Side-chain replacements in a minibinder against PTS sugar transporter subunit IIA

The target is PTS sugar transporter subunit IIA from Enterobacterales, or possibly one domain of it: MPRTEAAASPVPLMAPSLVLLDEAIPDKYEAIKRLTDNLALHQRAVSGPEAERAIWQREACFSTALGFSVAVPHCKSDAILQNSLSVLRLAAPLPWGDGVDVQLVMMLTLNTQGQTEHMRIFSALARRLMHPAFREQLMHAPTPEALVAFLGAELGG

The starting design is a minibinder of 67 residues: QKITFKELIEMAREIIAKLSPEKKIEAKMKLFYFPTTNGDGDDDDGDDADRARRRLLAPLQALARQR

The site on the target includes helical residues such as Gln57, Arg58, Cys61, His118, Met119, Phe122 and Met130, the strand residues His74 and Lys76, and a loop bearing Phe62, Leu66 and Phe68. All structures and outcomes described here come from computation, and none has been measured. Each mutant is made from the running best and compared with it. At first this is the starting design, which the model cannot place reliably on the target. All replacements are in the binder.

The predicted effect of Met29Asp on affinity is detrimental. Position 29 lies in the binder's second helix, and the replacement exchanges a flexible, nonpolar side chain for a short, charged one. Neither sequence has a dependable placement, so contacts cannot explain the difference. The starting design is retained.

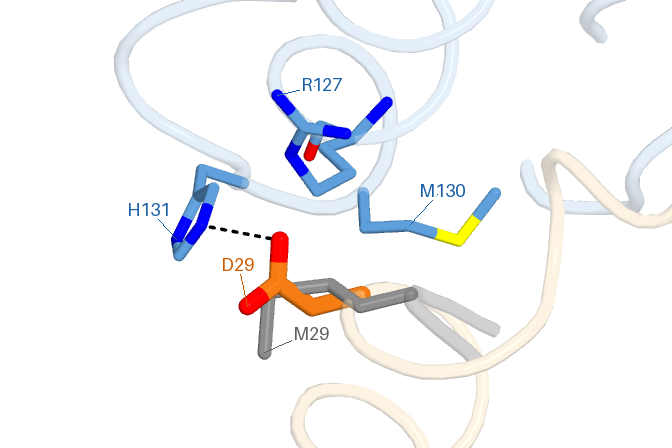
Met29Asp near target Arg127, Met130 and His131, with the old binder laid onto the new pose, the old side chain gray, the new one orange and target residues blue. Only one of the repeated predictions is pictured each time, with dashes for its possible hydrogen bonds; only those that persist from model to model count as bonds in the text.

Versus the running best, the Leu31Phe mutant is probably the stronger binder. A defined complex now appears, in which Phe31, also in the second helix, rests against target Arg58, Cys61 and Phe62 and forms backbone hydrogen bonds with Arg58 and His74. The broad aromatic ring plausibly helps settle the helix in this orientation. Leu31Phe is carried forward.

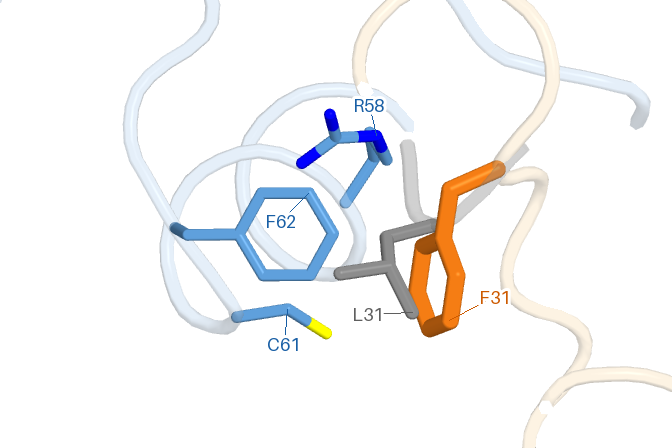
Leu31Phe beside target Arg58, Cys61 and Phe62, with the old binder laid onto the new pose.

Here Thr37Glu is expected to keep binding steady. Neither threonine nor glutamate makes a lasting contact from this end of the second helix, so the new charge apparently has no partner. Elsewhere, binder Phe34 gains a contact with target Thr112, while binder Ala12 loses one with target Phe62. The replacement is not kept.

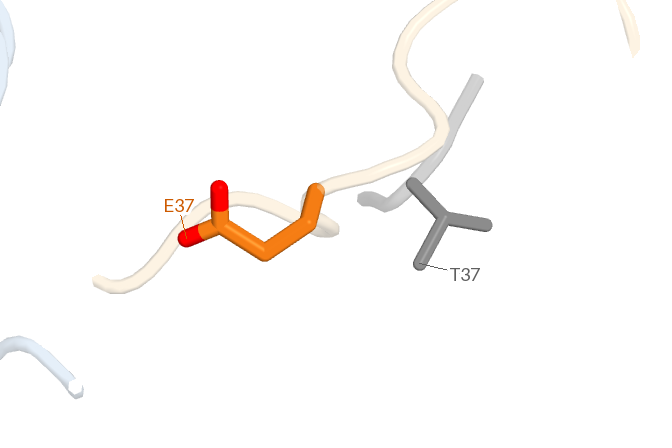
Thr37Glu, with no target residue close enough to be drawn.

When introduced into this binder, Arg13Phe/Ile25Val is predicted to impair binding severely. Arg13, in the first helix, had lain against target Phe62 and hydrogen bonded to the backbone of Ala60 and Cys61. Ile25, in the second, had met the nonpolar target residues Leu66, Phe68 and Met130. The mutant has no reliable placement. Phenylalanine cannot donate hydrogen bonds from its side chain, and valine is a carbon smaller than isoleucine, so either could be responsible. Both are discarded.

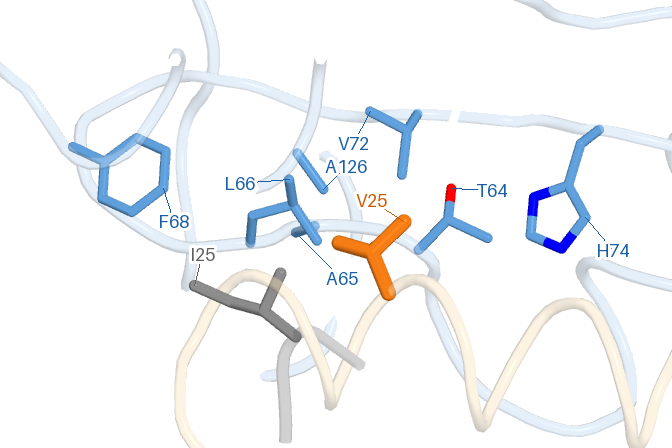
Ile25Val near target Leu66, Phe68 and Val72, with the mutant laid onto the earlier pose.

If the binder takes on Ile9Leu/Phe32Tyr, its engagement with the target will likely be greatly impaired. Ile9, in the first helix, had touched target Cys61, while Phe32, in the second, had nestled among target His74, Cys75, Lys76, Leu110 and Met119. Although both replacements are conservative, the complex is no longer well defined. This mutant alone cannot divide the blame, and it is set aside.

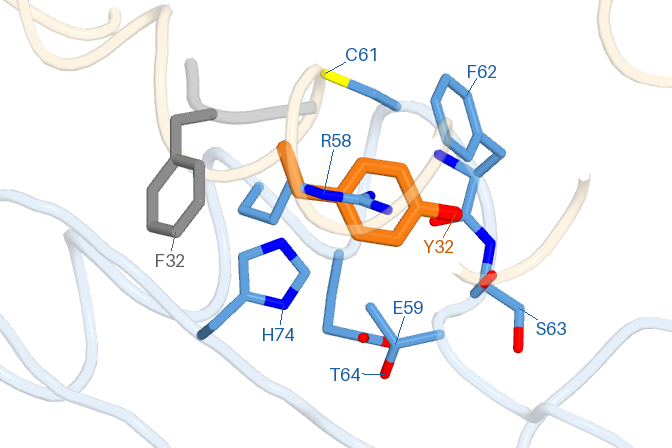
Phe32Tyr near target Arg58, Phe62 and His74, with the double mutant laid onto the earlier pose.

The computed effect of Phe32Tyr alone on affinity is strongly detrimental. Again the binder loses its defined placement, so this replacement is enough to account for the preceding result, and the effect of Ile9Leu remains unknown. Tyrosine adds only a hydroxyl, but a buried hydroxyl needs both room and a hydrogen-bonding partner. The surroundings of the ring in this orientation may lack one or the other. Phe32 stays.

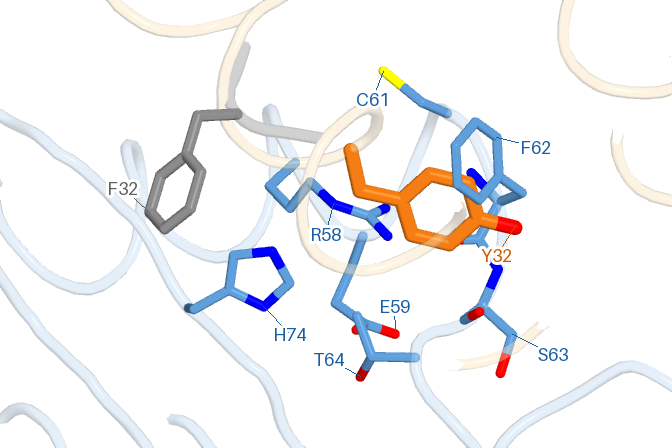
Phe32Tyr near target Arg58, Phe62 and His74, with the single mutant laid onto the earlier pose.

Compared with the running best, the Thr36Leu mutant is probably the weaker binder. Thr36, in the second helix, has no persistent contact with the target, yet with leucine there the model no longer settles on a complex. The larger side chain might crowd the interface, but the contacts do not show this. Threonine is retained.

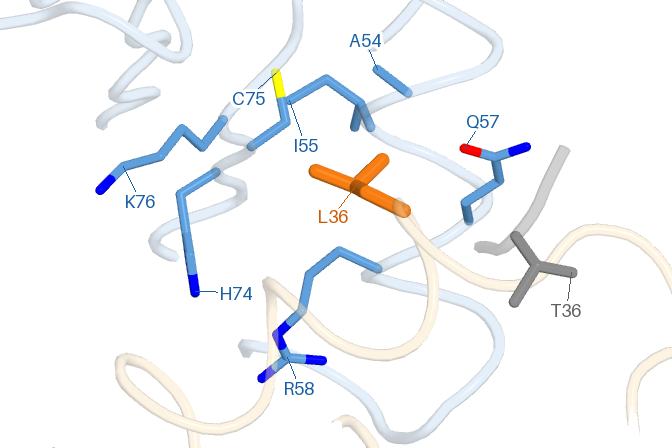
Thr36Leu near target Gln57, Arg58 and Lys76, with the mutant laid onto the earlier pose.

Met29Leu/Tyr33Phe lowers predicted binding. Met29 had lain against target Val72, Phe122 and Ala126, with a backbone hydrogen bond to His74, and Tyr33, one helical turn along, had touched target Gln57 and Cys61. The mutant's placement is uncertain. Branched leucine may fit less well than pliable methionine, or the tyrosine hydroxyl may matter, and the two cannot be separated. Neither replacement is kept.

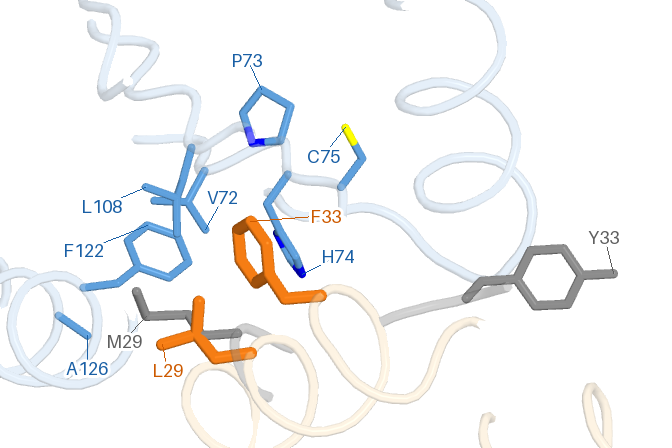
Met29Leu/Tyr33Phe near target Val72, His74, Phe122 and Ala126, with the mutant laid onto the earlier pose.

Introducing Phe31Leu/Phe34Tyr is expected to impair binding to the target. Phe31 had met target Arg58, Cys61 and Phe62, and Phe34 had leaned on target Lys76, but the mutant has no dependable placement. It amounts to the starting design with a tyrosine at position 34, so losing the ring at 31 could suffice as an explanation, although the tyrosine may contribute. The running best is unchanged.

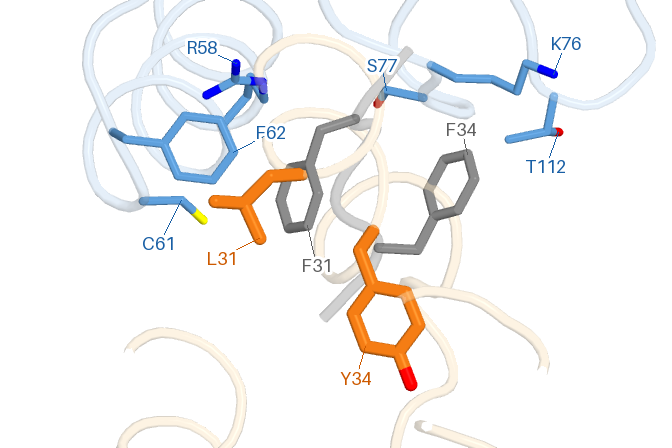
Phe31Leu/Phe34Tyr near target Arg58, Cys61, Phe62 and Lys76, with the mutant laid onto the earlier pose.

If the binder takes on Pro35Leu, its engagement with the target will likely be enhanced. Pro35 had touched target Gln57, whereas Leu35 lies against target Arg58, and the whole binder shifts. Binder Pro21 now reaches target Phe68, Met29 reaches Leu125, and Phe32 reaches Phe62. In exchange, binder Ile9, Ala12 and Glu22 give up packing with target Cys61, Phe62 and Met130, respectively. Proline lacks the amide hydrogen that a regular helix needs, so leucine may improve the shape of the second helix as well as adding nonpolar surface. Pro35Leu joins Leu31Phe in the running best.

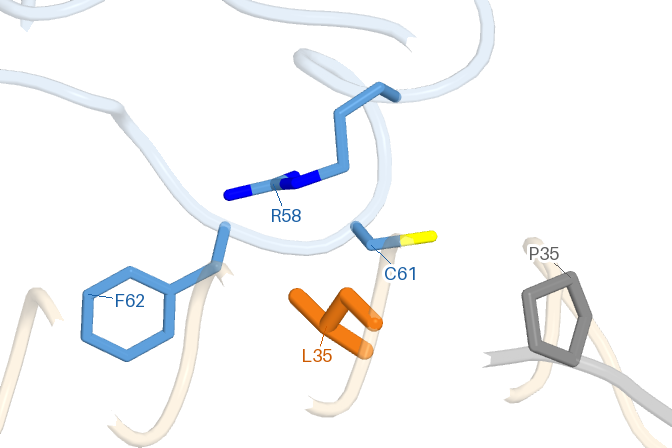
Pro35Leu beside target Arg58, Cys61 and Phe62, with the old binder laid onto the new pose.

The predicted effect of Arg13Phe/Pro21Val on affinity is strongly detrimental. Arg13 had rested on target Phe62, and Pro21, near the start of the second helix, on target Phe68. The mutant cannot be placed with confidence. Both mutants containing Arg13Phe fare badly, which casts suspicion on it, but it is never tested alone. Proline often suits the start of a helix, so its loss could also matter. The pair is rejected.

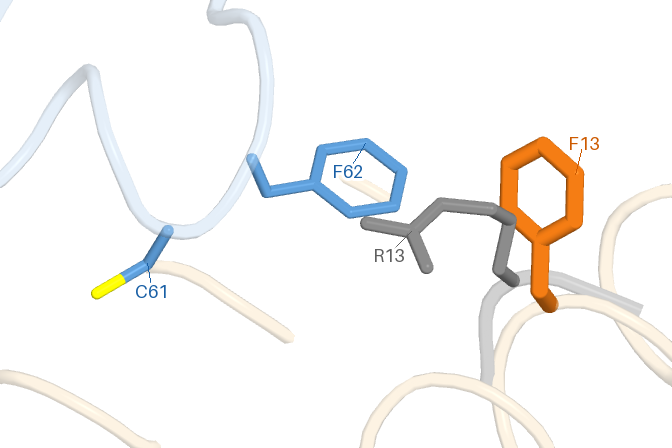
Arg13Phe near target Cys61 and Phe62, with the mutant laid onto the earlier pose.

Versus the running best, the Met29Asn/Tyr33Glu mutant is probably much the weaker binder. In the shifted complex, Met29 covers target Leu66, Phe122, Leu125 and Ala126, and Tyr33 covers target His118, Met119 and Phe122. With both replaced, no clear complex remains. Smaller, polar side chains would likely cover this mostly nonpolar surface poorly and be costly to strip of water, though their separate shares are unknown. Met29 and Tyr33 stay.

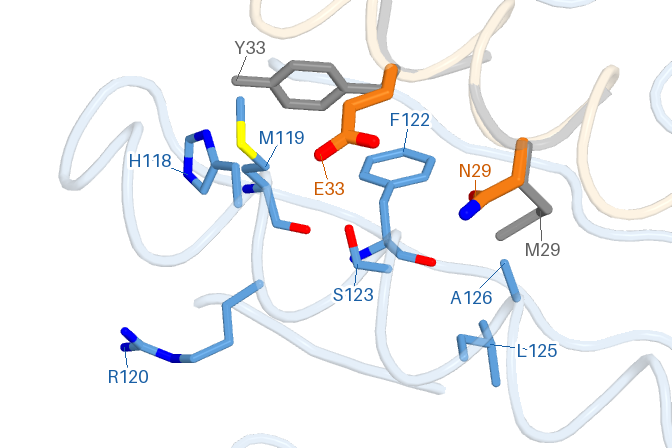
Met29Asn/Tyr33Glu near target His118, Met119, Phe122 and Leu125, with the mutant laid onto the earlier pose.

Here Glu22Ile lowers modelled binding. Glu22, early in the second helix, only grazes target Phe68 and Met130, whereas isoleucine packs against both. The contacts therefore do not explain the loss. Glutamate may better suit the first turn of a helix, or an edge position exposed to water. It is retained.

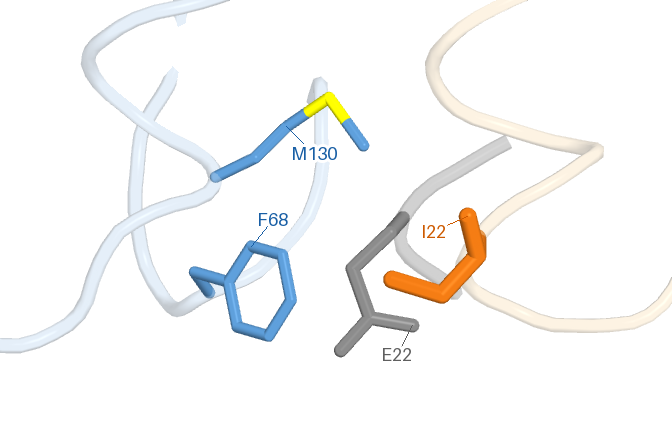
Glu22Ile beside target Phe68 and Met130.

When introduced into this binder, Phe31Leu/Thr37Glu is predicted to improve binding. Leu31 keeps the contact with target Phe62 that Phe31 made. Thr37 had only brushed target Lys76, but Glu37 forms a salt bridge with it, hydrogen bonds to His118 and lies against Gln115. These new interactions are the likelier source of the gain, although neither replacement is tested alone in this background. Thr37Glu made no apparent difference before Pro35Leu, which suggests that the shift brought its partners within reach. Both replacements are carried forward.

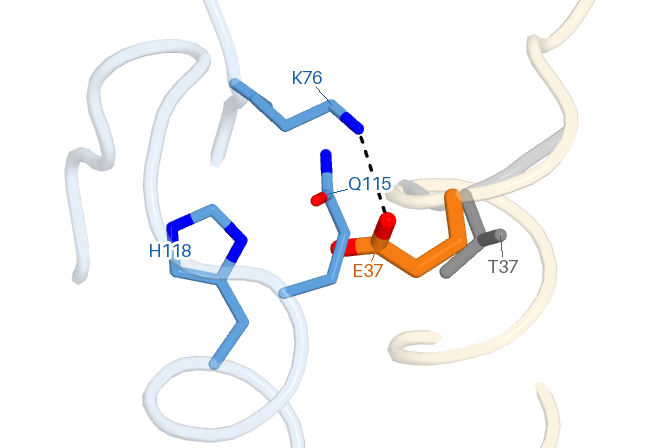
Thr37Glu beside target Lys76, Gln115 and His118.

If the binder now takes on Phe32Tyr, its engagement with the target will likely be preserved. Phe32 sits among target Phe62, Thr64, Leu66, His74 and Phe122. Tyrosine keeps most of this packing, trades Phe62 for Ser63, and hydrogen bonds to the Ser63 backbone. The hydroxyl that was so costly in the earlier orientation now has a partner, which may just repay its burial. With no clear gain, Phe32 is retained.

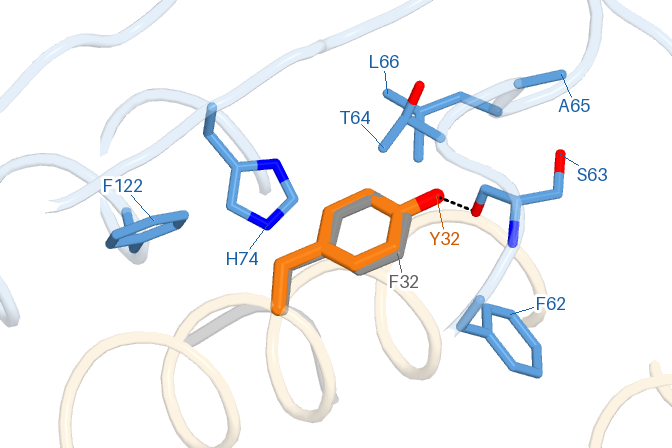
Phe32Tyr among target Phe62, Ser63, Thr64, Leu66, His74 and Phe122.

The expected effect of Leu31Tyr on affinity is strongly detrimental. Tyrosine touches target Phe62 just as leucine does, and binder Lys28 even gains a hydrogen bond to the backbone of target Ser63, so the contacts leave the loss unexplained. Because phenylalanine was accommodated here, the hydroxyl is a likelier culprit than the ring. Leu31 stays.

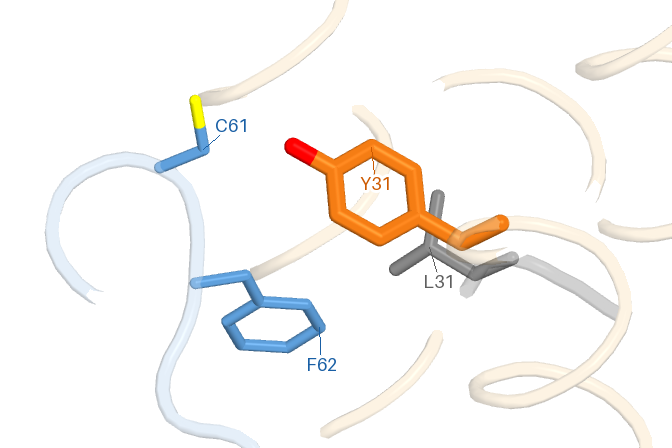
Leu31Tyr beside target Cys61 and Phe62.

The best design overall is thus the starting sequence with Pro35Leu/Thr37Glu, position 31 having returned to leucine. It has a well-defined modelled interface and is predicted to bind far better than the start: QKITFKELIEMAREIIAKLSPEKKIEAKMKLFYFLTENGDGDDDDGDDADRARRRLLAPLQALARQR

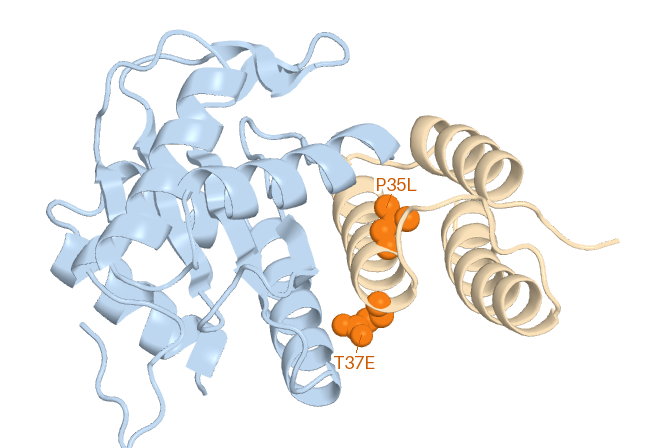
The final complex, with the target pale blue, the binder pale orange and the side chains that differ from the start as orange spheres.

For this target, the predictions favor a helix that presents a broad nonpolar face. Binder Ile25 covers target Leu66, Phe68, Leu129 and Met130, while Met29, Phe32 and Tyr33 gather around target Phe122. Position 32 suits an aromatic ring, with tyrosine tolerated only in the later orientation, where its hydroxyl finds a partner. Target Phe62 is enclosed by binder Arg13, Ile16, Lys28, Leu31 and Phe32, and position 31 accepts leucine or phenylalanine depending on the background. Toward the end of the helix, the predictions favor leucine over proline at 35, beside target Arg58, and a glutamate at 37 that can reach target Lys76 and His118. Binder Asp40, in the following loop, adds a hydrogen bond to target Gln57.

The predictions disfavor tyrosine at 31, isoleucine at 22, aspartate at 29 and, at least in the earlier orientation, leucine at 36. Paired replacements also argue, less decisively, against making 29 and 33 polar or disturbing Arg13, Pro21 and Ile25. Added contacts do not guarantee better predicted binding, and a replacement judged in one orientation deserves another look once the binder moves.